How do you bind a greasy patch with positive charges all around it? That is the problem posed by this site on the delta subunit of bacterial ATP synthase. Its helices present Tyr10, Ala13, Val14, Met17, Met71, Leu75 and Met78, alongside Arg9, Arg16, Lys74, Arg82 and Arg84. A binder has to cover nonpolar surface while accommodating the charges beside it.

Here is the target: MADSVYVRRYAQAVFRMALEQKELNVWQSDLRKIASMVRDESLFALLTNREVSFDEKTRVLTERLGEIHPMALKLVSMLVVRDRLGMIEDISEEYQQLLDNYRGVEGAEVADVTTAIPLDDEDRLKLAQRITDMVGKPIVLRAKVDPGIVGGIIIRIGDKLIDGSIRSKLAALRRELGGVGK

And here is our starting binder, a nanobody: EVQLLESGGGLVQAGDSLRLSCAASGRNIDDYTIGWFRQAPGKEREFVAAIDWLFGVPYYADSVKGRFTISRDNAKNTVYLQMNSLKPEDTAIYYCAAGELGPGPEVYDPSEYDYWGQGTQVTVSS

Co-folded model of the target and the binder:
């Protein structure tokens, strides 16, 4: 219970990075491998023993984990240094929950949306649905606030040059959401 | 609770370089995502750069990409902002901020940062 805030922070950070790098499945596999490793009580005791040097712990981690994503090795090494290795099973489970939620929208395009003021949750959902209808596949909305833009909204979907059939639909959406024509 | 102290500001000419430092005390700097924000007179505070707490992924405002570099030195408990090819429009008070936020678009939002330094003045003359 007391560790749930850290577990969520770690899992969310890993998930965000894995999503951006398109490595969601690699990270799922690697987190499960690390979680399985710490079930070996002798190994866990060695990795949490303050009298064992970090260099030796690193050597043991490399030997037992073999080929994993370099950043996954970095994560487990940081958990060892921070005395948080016991959280890895919960981190893996939280990552899986984030992945299961994301897979409900598998095949989604990322829509980068910049507004002058923050979008609330209702507006985010409405906008994501409108872009989804326009593009024909689920959208993961990535929102950014730039107070410097004047009275507008900037929407970027996937590649900068989408097919031309979407351009007029984007212009109509901008008018609807930016107050022009609403 | 972390305390942040900026240093390295000053008066320079256009095209010059400066390196700002954000030294942390009280807590380890890599427990936080660290952001640099700036505020010119009569303008709102704007995002400049950030470095995420877990993997050290850097983020930059479009106006500074290619000119500024953010880095972190955990041994010195310090984040740096190397500012090259400075322009008069870079003139501002630069603030270092720390937050318990993860990587992602929240790094651009000053309201996500809980701890702020006092600021250091950077003035770029033409």
């Amino acid at each position: 219970m007391a560790d749930s805030v850290y577990v969520r922070r770690y899992a969310q950070a890993v998930f965000r990075m894995a999503l951006e790098q398109k490595e969601l499945n690699v990270w799922q596999s690697d987190l499960r491998k690390i979680a399985s490793m710490v079930r070996d009580e002798s190994l866990f005791a060695l990795l949490t023993n303050r009298e064992v040097s970090f260099d030796e712990k690193t050597r043991v981690l490399t030997e037992r984990l073999g080929e994993i994503h370099p950043m996954a090795l970095k994560l487990v090494s940081m958990l060892v240094v921070r005395d948080r290795l016991g959280m890895i099973e919960d981190i893996s489970e939280e990552y899986q929950q984030l992945l299961d939620n994301y897979r409900g929208v598998e095949g989604a395009e990322v829509a980068d949306v910049t507004t002058a003021i923050p979008l609330d949750d209702e507006d985010r959902l409405k906008l994501a649905q409108r872009i989804t209808d326009m593009v024909g596949k689920p959208i993961v909305l990535r929102a950014k606030v730039d107070p410097g833009i004047v009275g507008g909204i900037i929407i970027r979907i996937g590649d900068k040059l989408i097919d031309g059939s979407i351009r007029s639909k984007l212009a109509a959406l901008r008018r609807e959401l930016g107050g022009v024509g609403k | 609770e972390v305390q942040l102290l900026e240093s390295g500001g000053g008066l320079v000419q256009a095209g010059d370089s400066l390196r700002l430092s954000c030294a942390a005390s009280g807590r380890n700097i890599d427990d936080y995502t660290i952001g640099w924000f700036r505020q010119a007179p009569g303008k709102e505070r704007e995002f400049v750069a950030a470095i995420d707490w877990l993997f050290g992924v850097p983020y930059y405002a479009d106006s500074v990409k290619g000119r500024f570099t953010i880095s972190r030195d955990n041994a010195k408990n310090t984040v740096y902002l190397q500012m090259n090819s400075l322009k008069p429009e870079d003139t501002a008070i630069y603030y270092c901020a720390a937050g318990e936020l993860g990587p992602g678009p929240e790094v651009y939002d000053p309201s996500e940062y809980d701890y702020w330094g006092q600021g250091t003045q950077v003035t770029v003359s033409s």

Residues are numbered sequentially along each chain, without an antibody numbering scheme. The structures are all computed, so take every effect on binding as a prediction rather than a measurement.

At the outset, the binder's CDR1 loop pairs Asp30 and Asp31 with the target's Arg82. CDR2 lays Trp53, Leu54 and Phe55 across the nonpolar patch, and Pro103 of CDR3 rests on the target's Ala13 and Arg16. Every mutation is made in the binder and compared with the parent, the best design so far.

Introducing Leu54Tyr into the binder decreases its predicted affinity. The leucine sits against the target's Tyr10, Ala13, Leu75 and Met78, whereas the tyrosine variant cannot be placed reliably. Perhaps a hydroxyl is costly to bury in such nonpolar surroundings. We keep the parent.

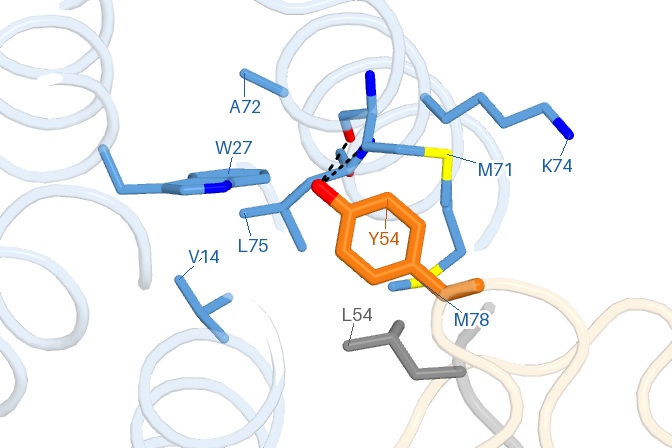
Leu54Tyr, with the old side chain in gray, the new in orange and target residues, including Val14, Leu75 and Met78, in blue. Only one of the repeated predictions is pictured each time, with dashes for its possible hydrogen bonds; some don't hold up in repeat predictions, and the text doesn't count them.

According to the structural model, Leu101Thr increases binding. This CDR3 leucine only grazes the target's Arg9, and threonine makes no lasting contact, so look instead at CDR2. The backbones of Trp53 and Leu54 gain hydrogen bonds to the target's Arg82, and Phe55 reaches Lys74. Meanwhile, Leu54 lets go of Ala13 and Met78, and Phe55 of Val14. The benefit seems indirect, possibly a resettling of the loops. This variant becomes the parent.

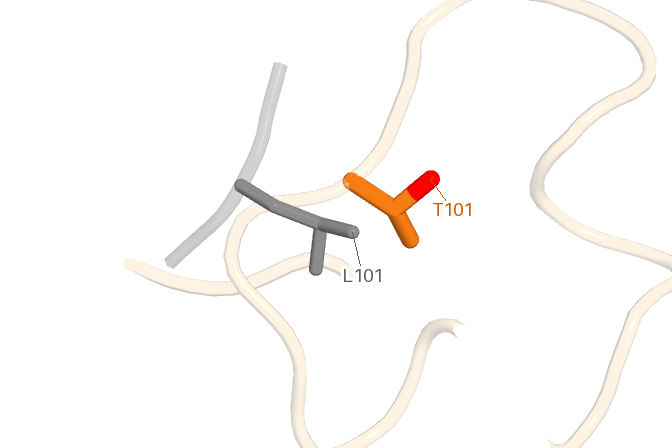
Leu101Thr, with no target residue near enough to draw.

Gly102Leu, next door, brings no real change in predicted affinity. Glycine has no consistent contact, while leucine leans on the target's Arg9 and Tyr10. But the binder also sits differently, which may offset the added packing. The glycine stays.

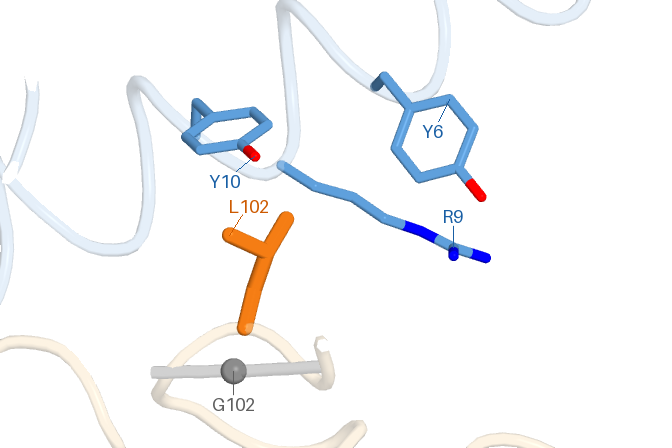
Gly102Leu beside the target's Tyr6, Arg9 and Tyr10, with the old binder overlaid on the new pose.

If Asp31Gly were made, the model expects binding to suffer. In this parent, the aspartate packs against and hydrogen-bonds to the target's Tyr6, forms a salt bridge with Arg84, and bonds through its backbone to Arg9. With glycine, no dependable pose emerges. Removing the side chain probably removes a polar anchor, and we retain Asp31.

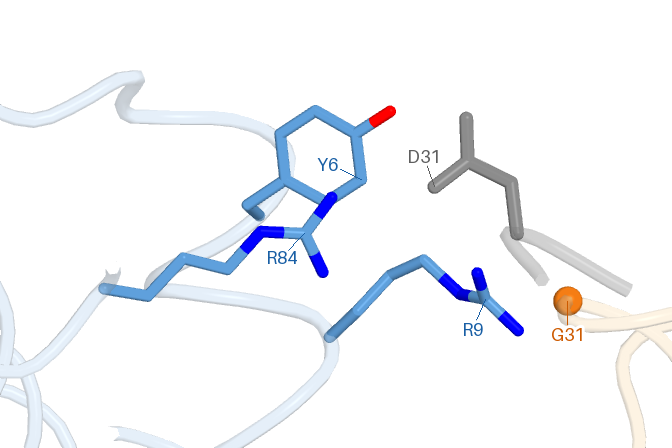
Asp31Gly with the target's Tyr6, Arg9 and Arg84.

Introducing Leu54Pro leaves predicted affinity about where it was. Leucine here touches the target's Tyr10, and proline adds Ala13, but the backbone bonds from binder positions 53 and 54 to Arg82 disappear. Elsewhere, the binder's Phe55 trades the target's Lys74 for Trp27, Asn28 meets Arg82, and Pro103 meets Ala13. The binder's Arg72 also moves clear of the like-charged Arg82. Gains and losses apparently cancel, and the parent stands.

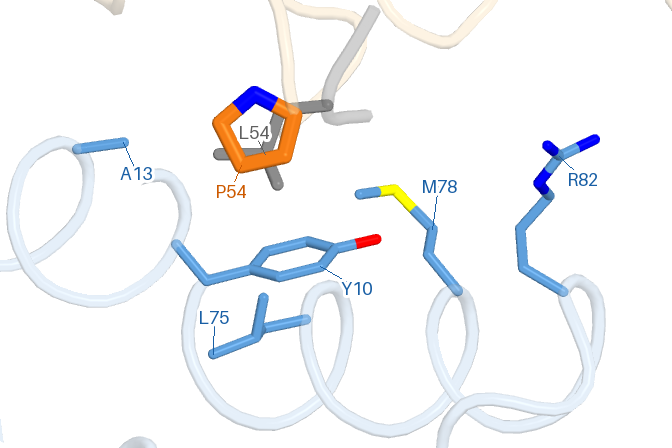
Leu54Pro among the target's Tyr10, Ala13, Leu75, Met78 and Arg82.

In the model, Leu54Phe increases binding. Where leucine packs only against the target's Tyr10, the ring spans Tyr10, Ala13, Val14, Leu75 and Met78. The binder's Phe55 also picks up Met78, while Pro103 gains contact with Ala13 and a backbone hydrogen bond to Arg16. Phenylalanine seems to fill this hollow, and it does so without tyrosine's hydroxyl. We carry it forward.

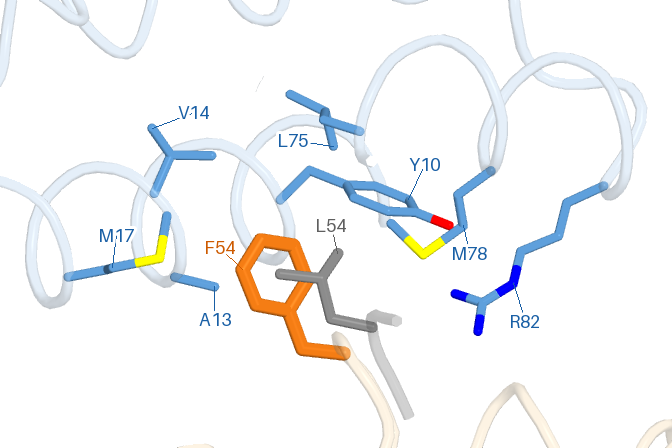
Leu54Phe among the target's Tyr10, Ala13, Val14, Leu75 and Met78.

For Pro103Asp, the prediction is a large loss in affinity. Aspartate does form a salt bridge with the target's Arg16, but it gives up proline's packing on Ala13 and the backbone bond to that arginine. An exposed ion pair competes with water, and may be poor payment for a rigid, well-seated ring. The proline stays.

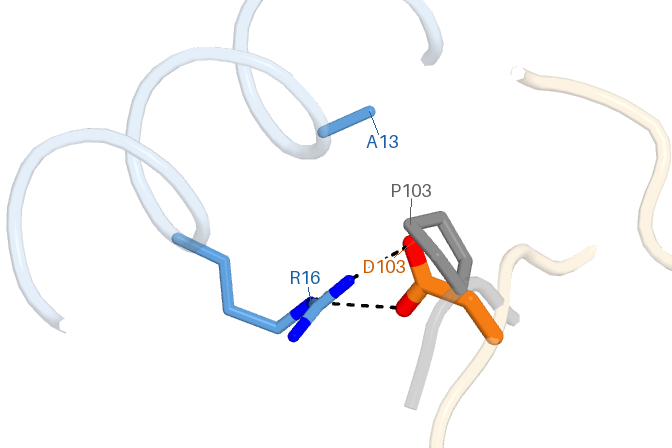
Pro103Asp beside the target's Ala13 and Arg16.

With Pro103Thr, binding would probably be compromised. Threonine loses the same two interactions and merely brushes the target's Arg16, while the binder's Glu100 swaps packing on Arg9 for a backbone hydrogen bond. Since a neutral replacement also fails to match proline, its shape and stiffness are likely what matter. The parent is unchanged.

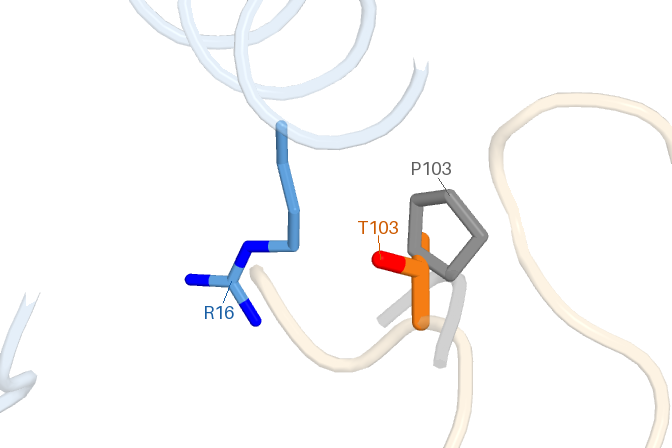
Pro103Thr near the target's Arg16, with the old binder overlaid on the new pose.

Introducing Phe54Arg lowers the computed affinity. All the ring's packing, from the target's Tyr10 across to Met78, is lost. Arginine finds no stable partner, and the binder shifts its pose. A positive charge presumably suits neither the nonpolar hollow nor its positive rim, so we keep Phe54.

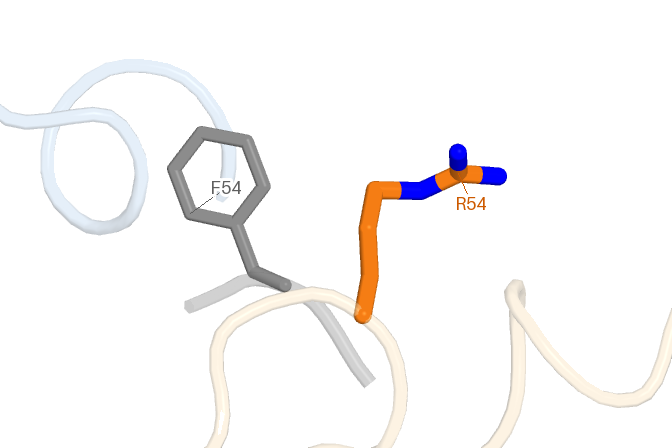
Phe54Arg, with the old binder overlaid on the new pose and no target residue near enough to draw.

According to the model, Phe55Leu leaves binding essentially unaffected. Phenylalanine lies against the target's Met17, Met71, Lys74, Leu75 and Met78. Leucine keeps all but Met78 and adds a backbone hydrogen bond to Lys74. The binder's Phe54 exchanges Met78 for Met17, and Glu100 gains a backbone bond to Arg9. So an aromatic ring appears optional at position 55, although the parent keeps it.

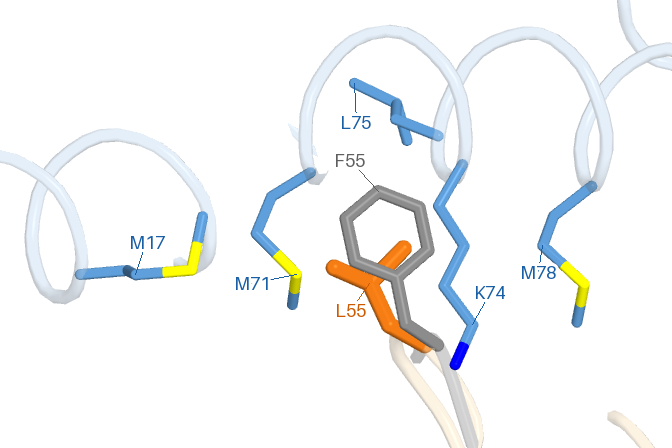
Phe55Leu among the target's Met17, Met71, Lys74, Leu75 and Met78.

The Glu106Tyr variant shows a steep loss in predicted affinity. This CDR3 glutamate forms a salt bridge with the target's Arg16, and with tyrosine the model cannot settle on a pose. That suggests the charge pair helps hold the loop against the target. Glu106 remains.

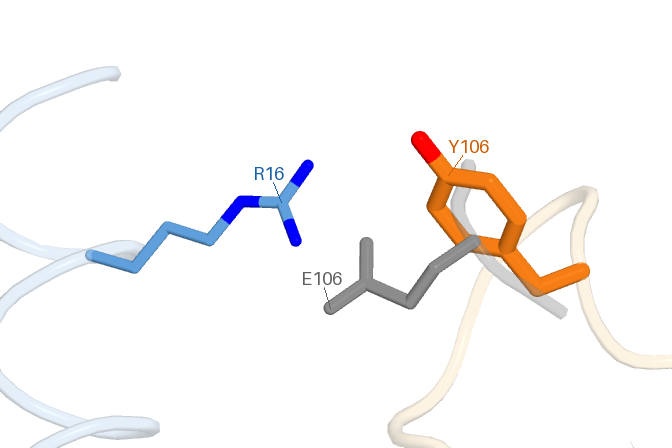
Glu106Tyr beside the target's Arg16.

If Phe55Trp were made, we would expect binding to be badly compromised. Tryptophan still touches the target's Met17, Met71, Lys74 and Leu75, losing only Met78. But leucine loses that too, at no apparent cost, so the contacts do not explain the drop. The double ring may simply be too bulky, and we set it aside.

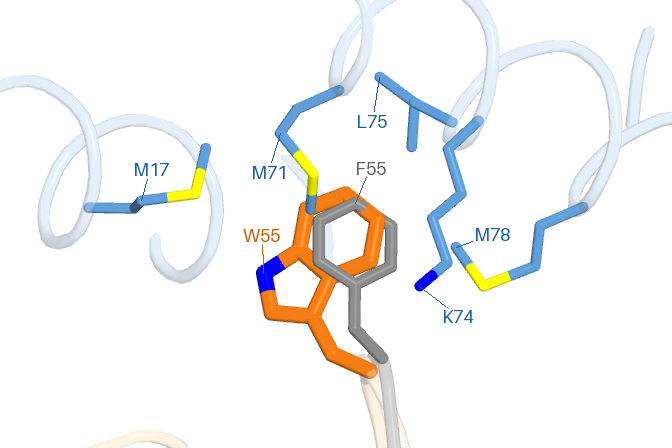
Phe55Trp among the target's Met17, Met71, Lys74, Leu75 and Met78.

Introducing Asp31His sharply decreases predicted affinity. As with glycine, there is no trustworthy pose to inspect. Histidine can hydrogen-bond, but it is larger and lacks the negative charge that aspartate offers the target's Arg84. Together, the two replacements point to a need for the carboxylate, which we keep.

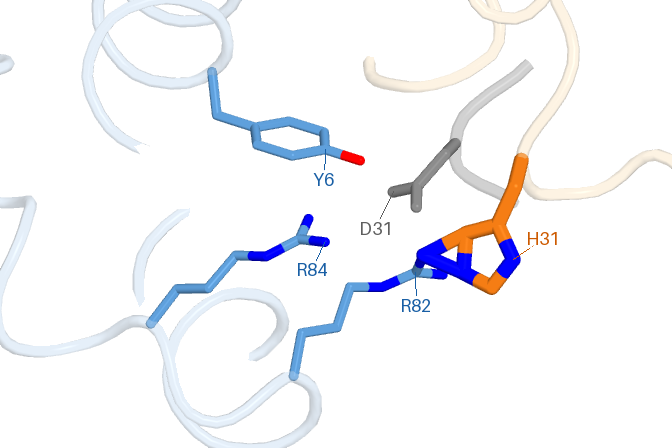
Asp31His with the target's Tyr6, Arg82 and Arg84.

The structural model has Phe55Asp decreasing binding. The binder adopts another pose, in which aspartate pairs with the target's Arg16 and abandons the patch around Met17, Met71 and Leu75. That salt bridge seems not to repay the lost nonpolar burial. The parent stays.

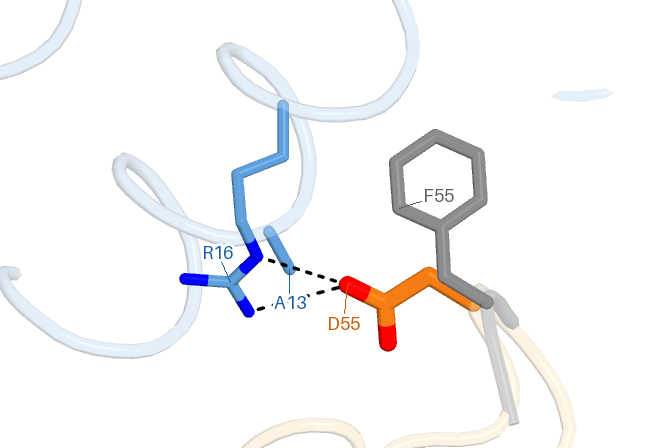
Phe55Asp near the target's Ala13 and Arg16, with the old binder overlaid on the new pose.

Phe55Tyr gives a loss in computed affinity. Tyrosine preserves most of the ring's contacts and hydrogen-bonds to the backbone of the target's Met71, but no longer touches Leu75. Accommodating the hydroxyl may pull the ring from its best position. We stay with phenylalanine.

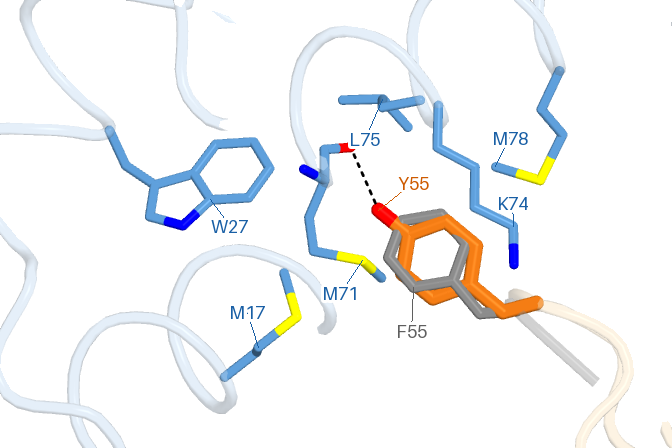
Phe55Tyr among the target's Met17, Met71, Lys74, Leu75 and Met78.

With Asp30Trp, binding is predicted to improve. Aspartate packs against the target's Arg82 and forms a salt bridge with it. Tryptophan gives up the charge pair but lies against both Arg82 and Arg84. Arginine's flat, positive head can stack on an aromatic face, which plausibly accounts for the gain. This becomes the parent.

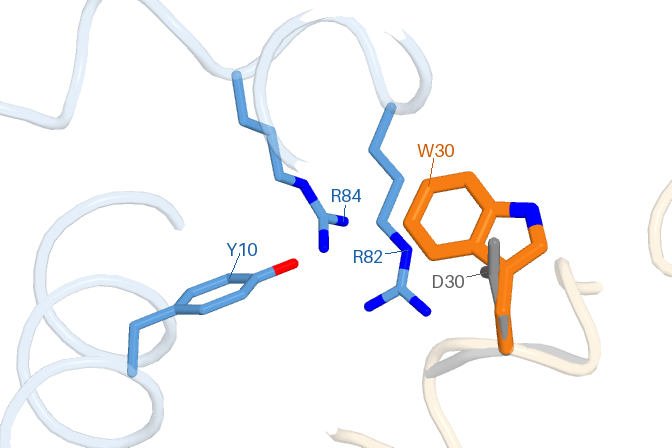
Asp30Trp with the target's Tyr10, Arg82 and Arg84, with the old binder overlaid on the new pose.

Introducing Phe54Leu, which restores the starting residue, decreases predicted affinity. Packing shrinks to the target's Tyr10 alone, and the backbone bond that Phe54 makes to Arg82 in this parent is lost. The ring's reach across the hollow thus appears to matter with Trp30 present too, and Phe54 stays.

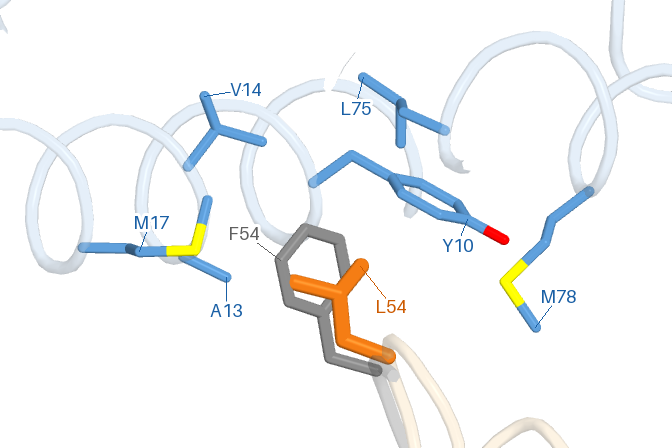
Phe54Leu among the target's Tyr10, Ala13, Val14, Leu75 and Met78.

The best design, then, is Asp30Trp/Leu54Phe/Leu101Thr. It is predicted to bind far better than the start, though confidence in its modelled interface is only moderate.

Here is its sequence: EVQLLESGGGLVQAGDSLRLSCAASGRNIWDYTIGWFRQAPGKEREFVAAIDWFFGVPYYADSVKGRFTISRDNAKNTVYLQMNSLKPEDTAIYYCAAGETGPGPEVYDPSEYDYWGQGTQVTVSS

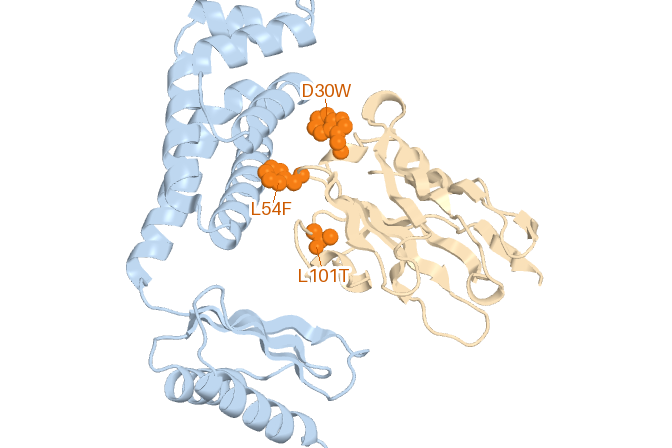
The final complex, with the target in pale blue, the binder in pale orange and the side chains of Asp30Trp/Leu54Phe/Leu101Thr as orange spheres.

So what does this target want? At the center, the predictions favor nonpolar side chains of the right size. Binder position 54 does best with phenylalanine, spanning the target's Tyr10, Ala13, Val14, Leu75 and Met78. Position 55 takes phenylalanine or leucine against Met17, Met71 and Leu75. The binder's Trp53, never varied, covers Arg9, Tyr10 and Ala13.

Around the rim, the predictions favor tryptophan at binder position 30 against Arg82 and Arg84, aspartate at 31 for Arg84, proline at 103 on Ala13, and glutamate at 106 for Arg16. Threonine is preferred to leucine at 101, apparently indirectly.

They argue against tyrosine or arginine at 54, against tyrosine, tryptophan or aspartate at 55, and against giving up the acids at 31 and 106. And they warn against trading good nonpolar packing for a new salt bridge just because an arginine is within reach.